The starting design is a 72-residue helical minibinder directed at an SRPBCC domain-containing protein from Paeniglutamicibacter.

Target sequence: MIKAHGSLESTADGVRIAIERHTEFDPEDIWEAFTTAAGLAGWVGVLRGSREGGDLSFSMVEDGQESPPEPVQILRCRAPHELAFNTVSEHDTWNLGLEVSGTPGAGKIRFTQDLGPGQDPCSIGPGWEYYLERAIVHLRGGDVATVEWDRYYPALVPVYTPAAG

Starting binder: MSLYEKMAFLAIAGVKYLEEGGSPEEIKELKKDMREVFKEVEEYLKKNKKGDIFFKEDFKYLKKLYKKLEKL

Predicted structure:
Amino acid sequence: MIKAHGSLESTADGVRIAIERHTEFDPEDIWEAFTTAAGLAGWVGVLRGSREGGDLSFSMVEDGQESPPEPVQILRCRAPHELAFNTVSEHDTWNLGLEVSGTPGAGKIRFTQDLGPGQDPCSIGPGWEYYLERAIVHLRGGDVATVEWDRYYPALVPVYTPAAG
Amino acid sequence: MSLYEKMAFLAIAGVKYLEEGGSPEEIKELKKDMREVFKEVEEYLKKNKKGDIFFKEDFKYLKKLYKKLEKL
């Protein structure tokens, strides 16, 4: 039984998925794993282009299959601590955030998605829990293929389903 | 109810029946509901070409679960 690391938060504009991981890794190693092409390729997908070139794009990968590339817009970057960015598809924009803090050997990850219209947390929340575990395994030097989708879905759906009251 | 929610609730019910059992009538009705959702999801993907990786993985999972229920 997988225990969730995140939850839903209310914001002034709606609902946010927020997932926090307390790790044994240095904050600088975490930052590199989340913000470089080489790092991301180890656990989540393929980053292409550059911010300077104005052609930054990202494709998530599952089972060796690359999703269609989506333009990436960096909204704020304060290395090595804070990144706010979005990914833009034909019909959707995902607003994502990364905060890295802590001390050497005790880095902390806070990963967020501010949910827009049509973005359902009951699927997206378990999905990010899955990928963030892959990030932890990658940072540990392990095999990310050992992290299985069906340990997170549908088990974590109730955590990421707003209460009816 | 969104297609995300429809798939999620059917997945929860299917897992419950695989772990705890269900009557033949209950399992038959669940599989019927799953087939209806499969048609909705397939039509949505055909029409929109949209579907994030999580949505597609949810659909893949639900189809796998349906096959397991057929063996009961």
């Amino acid at each position: 039984m997988i225990k969730a690391h995140g939850s839903l938060e209310s914001t002034a504009d709606g609902v946010r998925i927020a997932i926090e991981r307390h790790t044994e890794f240095d904050p600088e190693d975490i930052w590199e794993a989340f913000t470089t092409a080489a790092g991301l390729a180890g656990w989540v997908g393929v980053l292409r282009g550059s911010r300077e070139g104005g052609d930054l794009s990202f494709s998530m990968v599952e089972d060796g299959q690359e999703s269609p590339p989506e333009p990436v817009q960096i909204l704020r970057c304060r290395a090595p601590h804070e990144l706010a960015f979005n990914t833009v598809s034909e019909h959707d924009t995902w607003n994502l955030g990364l905060e890295v803090s802590g001390t050497p050997g005790a880095g902390k990850i806070r990963f967020t998605q501010d949910l827009g219209p049509g973005q359902d947390p009951c699927s997206i929340g378990p999905g990010w829990e899955y990928y963030l575990e892959r990030a932890i395994v990658h940072l540990r030097g392990g095999d990310v293929a050992t992290v299985e989708w069906d340990r997170y879905y549908p088990a974590l759906v109730p955590v990421y389903t707003p209460a009816a009251g | 109810m969104s297609l995300y929610e429809k798939m999620a609730f059917l997945a929860i019910a299917g897992v419950k029946y695989l772990e705890e059992g269900g009557s033949p009538e209950e399992i038959k009705e669940l599989k019927k509901d799953m087939r209806e959702v499969f048609k909705e999801v397939e039509e949505y993907l055909k029409k929109n070409k949209k579907g994030d990786i999580f949505f597609k993985e949810d659909f893949k999972y639900l189809k796998k679960l349906y096959k397991k229920l057929e063996k009961l």

The binder meets the target mainly through its first and third helices. On helix 1, Y4 lies against target D120 and S123, while A8, A11, I12 and V15 cover a patch formed by target Y153, P154 and V157. Helix 3 places F54 among largely hydrophobic target residues and runs past the target's acidic E62, D63 and D150. All structures and binding effects described here are computed, and none was measured in an experiment. Each step mutates the parent, meaning the best design up to that point.

## Step 1: D52Q, F54Y, D58E

Binder loop residue D52 touches target W94. On helix 3, F54 sits among target M60, W94, I124, G127, W128, Y131 and W149, and D58 hydrogen-bonds to target S123. D52Q, F54Y and D58E together render the binder far less potent in predicted binding, and are discarded. E58 keeps the hydrogen bond, but Q52 loses its contact and Y54 leaves the pocket, only grazing target S89, H91 and D92. The pocket may accommodate the added hydroxyl poorly.

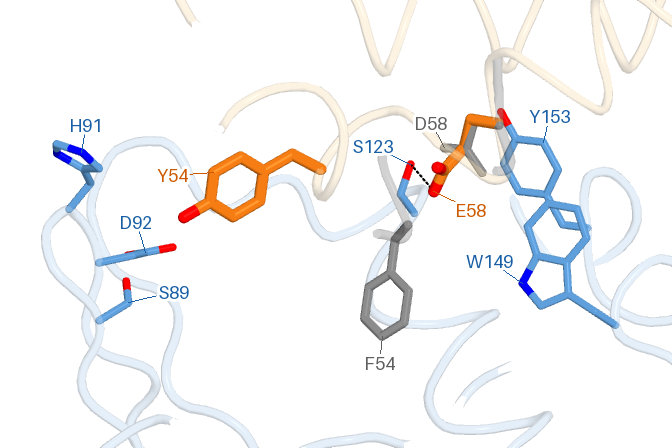
F54Y and D58E (old side chains gray, new orange) with target residues in blue, including H91, S123 and Y153, and the old binder overlaid on the new pose. These views use one predicted model apiece and draw its polar contacts as dashes; the discussion ignores those that don't recur across predictions.

## Step 2: Y4R, I53L

Y4 rests on target D120 and S123, and I53, on helix 3, against target M60 and E62. The modelled grip of the Y4R/I53L variant neither tightens nor loosens, so the parent stays. R4 contacts target D120 and I124 and hydrogen-bonds to S123, while L53 adds target Y131. Both seem to be equivalent ways of covering much the same surface.

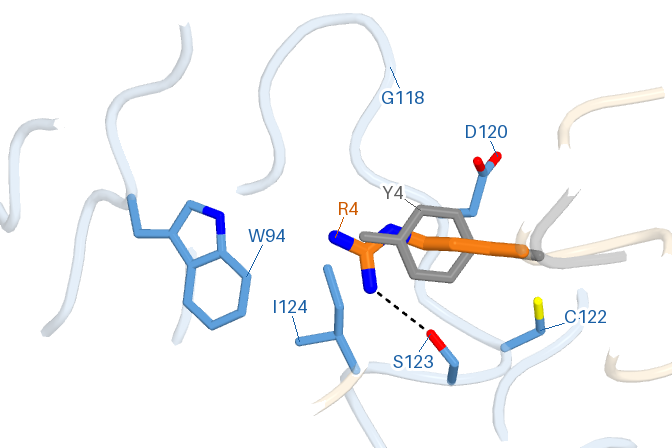
Y4R beside target D120, S123 and I124.

## Step 3: Y4Q, F54A

Y4Q removes the ring next to target D120 and S123, and F54A the ring in the hydrophobic pocket. In their presence, predicted binding appears greatly diminished, and neither is kept. Q4 retains only target D120, and A54 merely brushes target S123. A methyl group cannot fill the space of a phenyl ring, which is the likeliest cause.

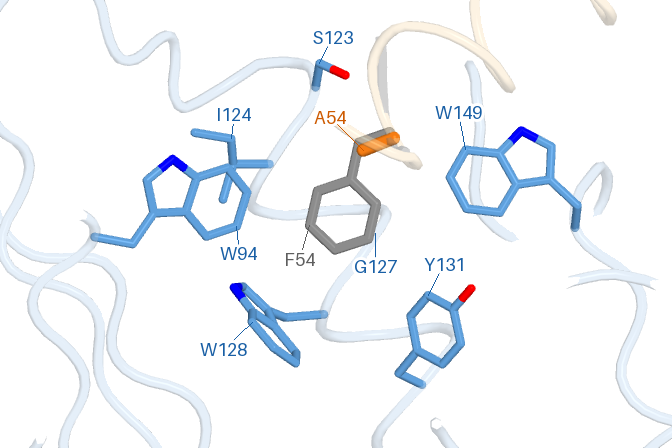
F54A with target W94, I124, W128 and Y131.

## Step 4: A8M, V15L, E57Y

On helix 1, A8 lies against target Y153 and V157, with a backbone hydrogen bond to Y153, and V15 touches target P154. On helix 3, E57 contacts target E62 and W149. Computationally, A8M, V15L and E57Y lower affinity sharply, leaving the parent in place. L15 keeps its contact and Y57 gains a hydrogen bond to target Y131, but M8 loses target Y153 and binder S2 loses its bond to target D120. Bulk at position 8 may push helix 1 away.

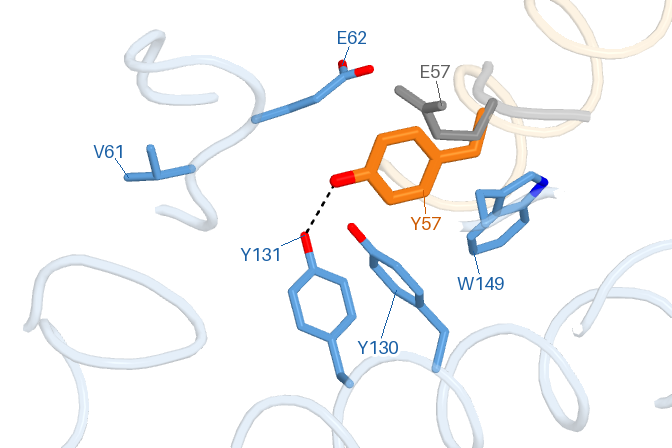
E57Y among target E62, Y131 and W149.

## Step 5: E5D, I12F

Both sites are on helix 1, E5 near the like charge of target D120 and I12 against target P154 and V157. If E5D and I12F were made, binding would be expected to suffer severely, so they are dropped. D5 leaves the repulsion unresolved. F12 reaches target P158, but binder A8 no longer nestles against target Y153, and binder K64 loses its salt bridge to target D150. The larger ring perhaps shifts how the binder sits.

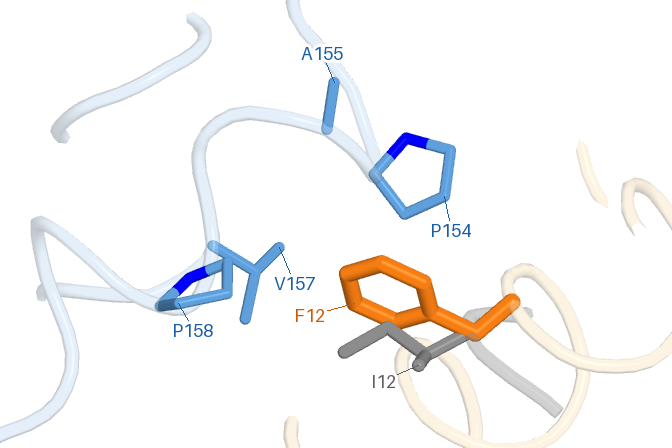
I12F beside target P154, V157 and P158.

## Step 6: E57M, D58N, Y61F

Here E57M, D58N and Y61F, all on helix 3, are examined. E57 touches target W149 and lies close to the acidic E62 and D63, D58 bonds to target S123, and Y61 covers target D150, Y153 and P154. Predicted binding is enhanced, and this variant becomes the parent. M57 lies against target E62, Y130 and W149, N58 keeps the hydrogen bond, and F61 adds target W149. Removing two negative charges facing an acidic surface plausibly helps, although the three contributions cannot be separated.

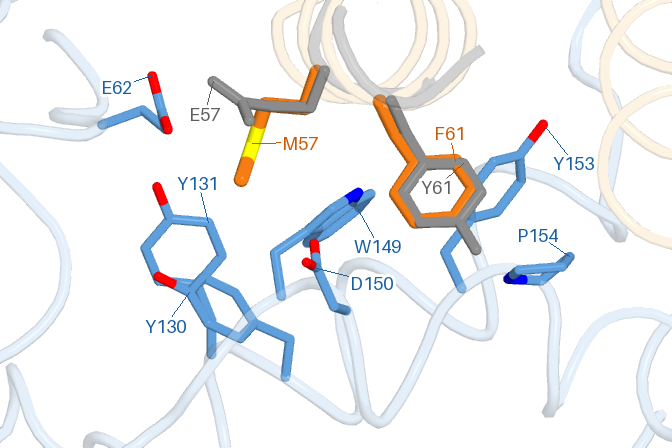
Y61F and E57M with target E62, Y130, W149 and Y153.

## Step 7: F54V, M57L, K60N

In the new parent, F54 fills the pocket, M57 touches target E62, Y130 and W149, and K60, also on helix 3, forms a salt bridge with target E62. F54V, M57L and K60N are predicted to render the binder much less potent, and are rejected. V54 reaches only target S123, L57 loses target Y130, and N60 has no lasting partner. The vacated pocket probably matters most.

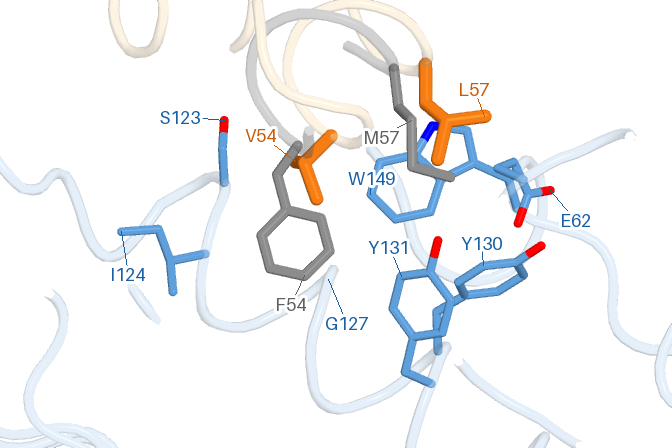
F54V and M57L with target E62, S123, Y130 and W149.

## Step 8: Y4K, K60H

Y4 contacts target D120 and S123, while binder K60 pairs with target E62. The computed grip of the Y4K/K60H variant is essentially unchanged, and the parent is retained. K4 keeps both contacts and bonds to the backbone of target G118, whereas H60 disengages. Either the salt bridge contributes little or the new bond offsets its loss.

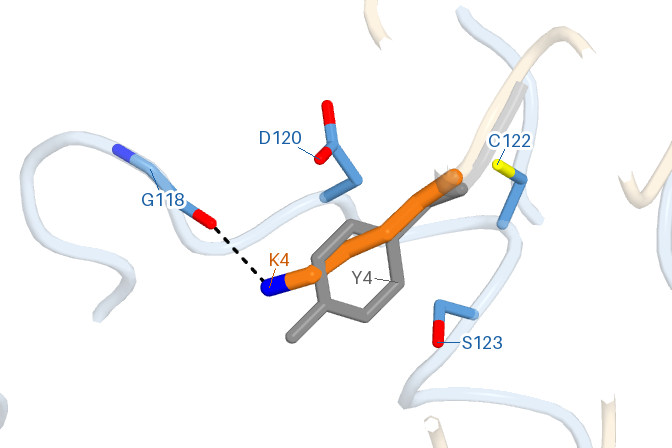
Y4K beside target G118, D120 and S123.

## Step 9: A11M, F54T, N58T

A11M enlarges a helix 1 residue facing target Y153 and P154, F54T replaces the pocket ring, and N58T alters the partner of target S123. With these present, modelled binding appears drastically diminished, and the parent stands. The variant cannot be placed reliably on the target, so no contacts explain the result. A small polar threonine would presumably suit the pocket poorly.

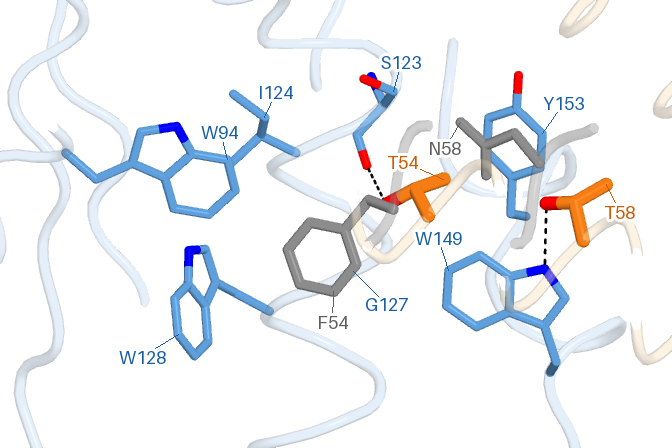
F54T and N58T with target W94, S123, W128 and Y153.

## Step 10: D52Y, F54L

D52 touches target W94, which also borders the F54 pocket. The predicted effect of D52Y with F54L is lower affinity, and neither is carried forward. Y52 only skims target D92. L54 stays in the pocket but loses target M60 and W128, and the hydrogen bond of binder N58 moves from target S123 to W149. Leucine seems to supply the hydrophobicity without the reach of the ring.

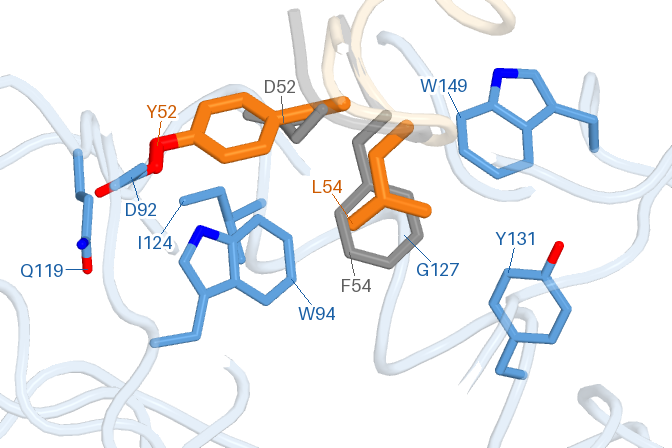
F54L and D52Y with target D92, W94, I124 and Y131.

## Step 11: Y4F, I53V

Y4 lies on target D120 and S123, and I53 on target M60 and E62. If Y4F and I53V were made, binding would be expected to remain about the same, so the parent continues. F4 keeps the tyrosine's contacts, while V53 holds target M60 but loses E62. The hydroxyl and methyl groups removed here both appear dispensable.

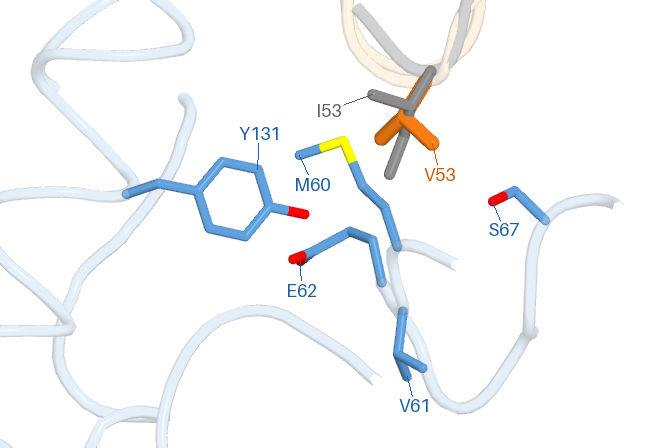
I53V near target M60, E62 and Y131.

## Step 12: Y44F, K50Y, M57K

This step examines Y44F, K50Y and M57K. Y44, on helix 2, makes no stable contact, loop residue K50 grazes target H91 and D92, and M57 meets target E62, Y130 and W149. Computed binding is diminished, and the set is discarded. F44 stays unengaged, Y50 settles against target P68 and H91, and K57 forms a salt bridge with target E62 but loses Y130. Binder F61 also loses target W149, suggesting that the charge pair does not repay the lost nonpolar contact.

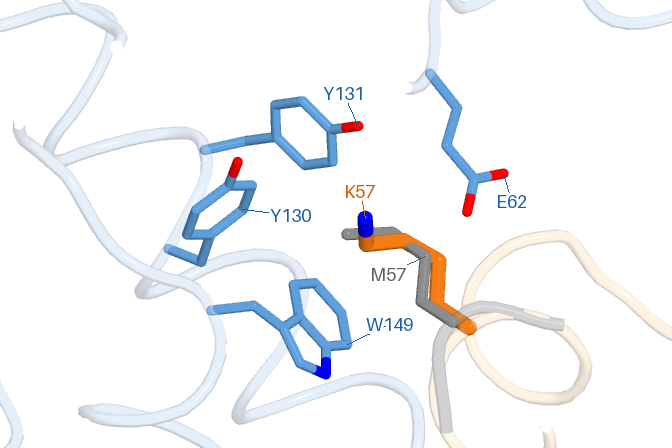
M57K among target E62, Y130 and W149.

## Step 13: A8F, F55I, K60V

A8 sits against target Y153 and V157, F55 on helix 3 lightly contacts target S123, and K60 pairs with target E62. A8F, F55I and K60V render the binder far less potent in the prediction, and are not kept. No dependable binding arrangement emerges, so the cause is uncertain. Crowding at position 8 would be consistent with step 4.

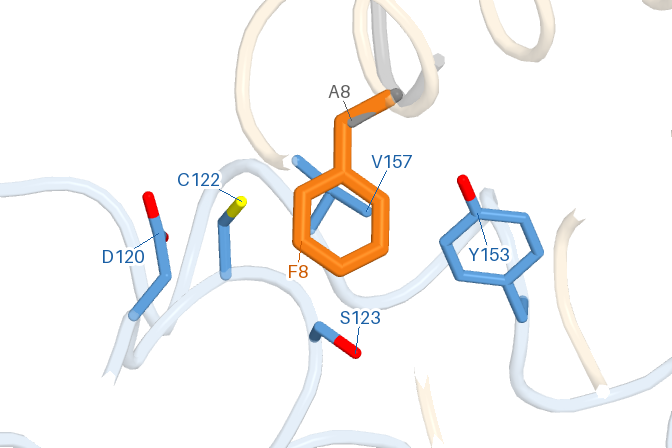
A8F near target S123, Y153 and V157, with the variant overlaid on the parent's pose.

## Step 14: A11I, F54M, M57R

A11 faces target Y153 and P154, F54 occupies the pocket, and M57 adjoins target E62, Y130 and W149. The predicted grip of the A11I/F54M/M57R variant loosens greatly, and the parent is unchanged. The complex is again too uncertain for its contacts to be read. Loss of the rigid ring and added bulk on helix 1 are both possible causes.

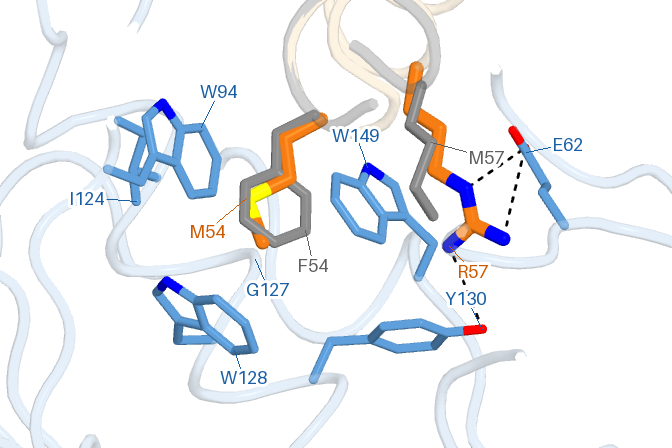
F54M and M57R with target E62, W94, W128 and W149.

## Step 15: V15R, I53Y, M57T

V15 touches target P154, I53 target M60 and E62, and M57 target E62, Y130 and W149. In the presence of V15R, I53Y and M57T, computed binding appears diminished, so all are dropped. R15 bonds to the backbone of target D150 and Y53 to target Y131, but R15 leaves target P154 and T57 retains only target W149. The new hydrogen bonds apparently fail to compensate for the lost packing.

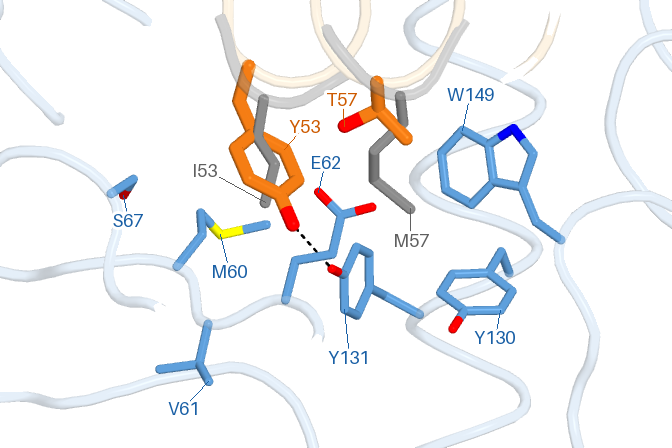
I53Y and M57T with target M60, S67, Y131 and W149.

## Step 16: Y4E, N58A

Y4 rests on target D120 and S123, while N58 bonds to that serine and touches target Y153. Together, Y4E and N58A raise predicted affinity, and the variant becomes the parent. E4 contacts target D120 despite their like charges, and A58 keeps target Y153 without the hydrogen bond. Binder F54 now also meets target S123. Smaller side chains may let helix 3 settle more closely, but the contacts do not clearly explain the gain.

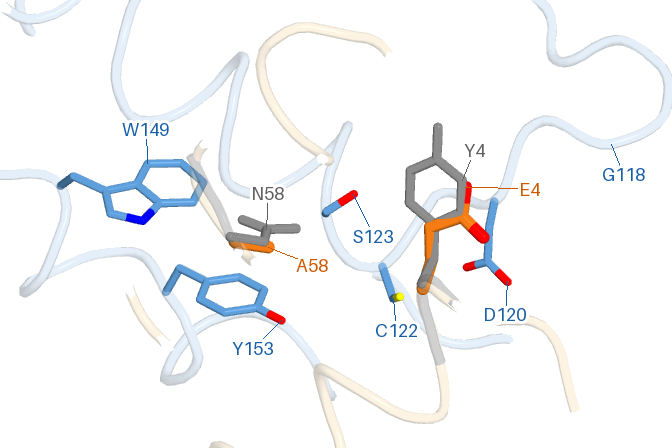
Y4E and N58A with target D120, S123 and Y153.

## Step 17: E5R, K50F, D52N

E5 lies against the like-charged target D120. In the binder's loop, K50 brushes target H91 and D52 touches target W94. If E5R, K50F and D52N were made, binding would be expected to change little, and they are not adopted. R5 forms a salt bridge with target D120, F50 meets target P68, and N52 keeps target W94. These contacts may be too peripheral to add much.

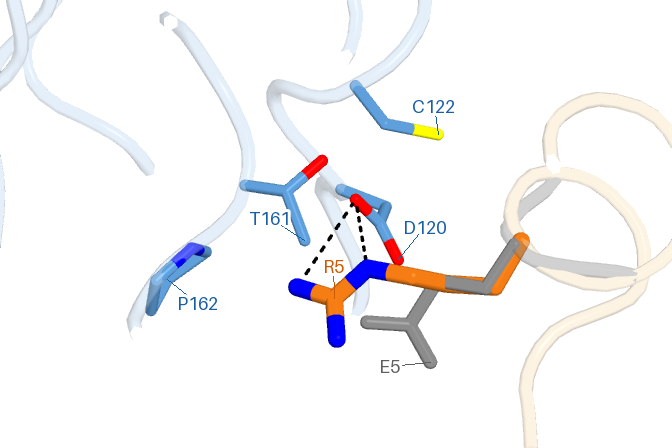
E5R near target D120, C122 and T161.

## Step 18: M7I, G22A

Here M7I and G22A are examined. M7, on helix 1, has only glancing contact with target Y153, and loop residue G22 has no persistent contact. Modelled binding is unaffected, and the parent remains. I7 and A22 are as little engaged as their predecessors, which probably explains the result.

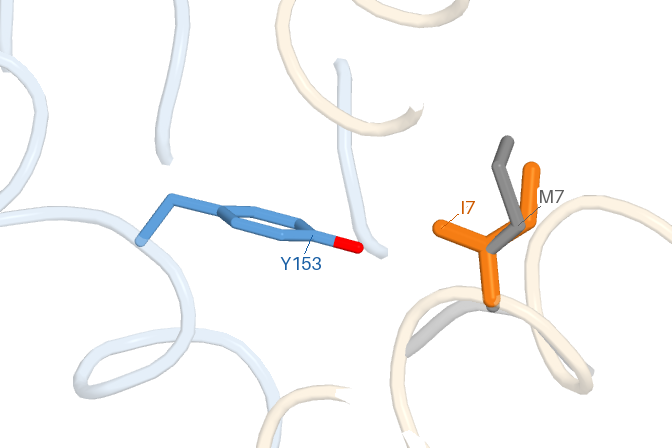
M7I beside target Y153.

## Step 19: E5R, G51K

E5 adjoins target D120, while loop residue G51 has no regular partner. E5R with G51K renders the binder neither more nor less potent in predicted binding, and the pair is left out. R5 again forms the salt bridge, and K51 stays free. As in step 17, relieving this repulsion brings no evident benefit, perhaps because water screens the charges.

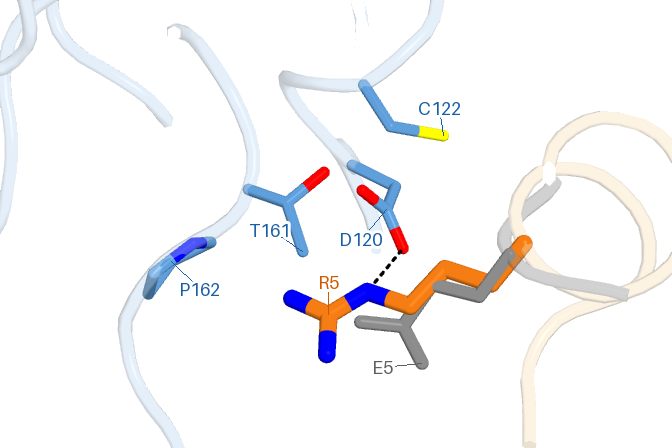
E5R with target D120, T161 and P162.

## The final design

The best design is that of step 16, which differs from the start by Y4E, E57M, D58A and Y61F. It is predicted to bind far better than the starting design, with a confidently modelled interface.

Final binder: MSLEEKMAFLAIAGVKYLEEGGSPEEIKELKKDMREVFKEVEEYLKKNKKGDIFFKMAFKFLKKLYKKLEKL

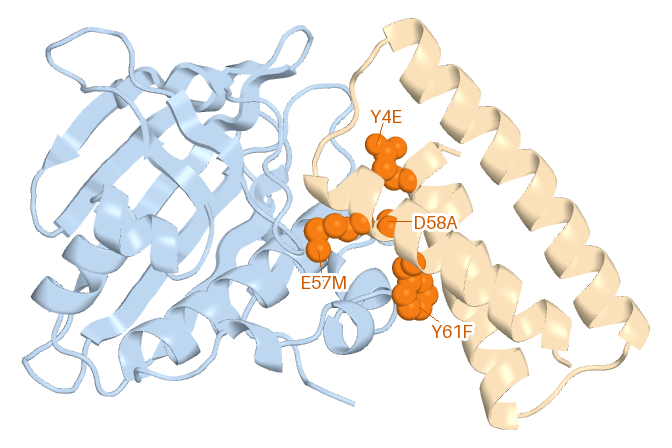
The final complex, with the target pale blue, the binder pale orange and side chains that differ from the start as orange spheres.

The predictions favor, above all, phenylalanine at binder position 54, in the pocket lined by target M60, W94, I124, G127, W128 and Y131. Every variant replacing it fares worse, although each also carries other mutations. Further along helix 3 they favor uncharged, nonpolar side chains: methionine at 57 against target Y130 and W149, alanine at 58 against target Y153, and phenylalanine at 61 across target W149, D150, Y153 and P154. These residues arrive in groups, so their individual shares are unknown.

On helix 1, the favored surface has small alanines at 8 and 11 and aliphatic residues at 12 and 15, lying close to target Y153, P154 and V157. Binder positions 4, 5 and 60 allow some variety, and 53 accepts leucine or valine. The predictions argue against enlarging the close-fitting helix 1 residues, shrinking or adding polarity to position 54, and trading nonpolar contact at 57 for new hydrogen bonds or salt bridges.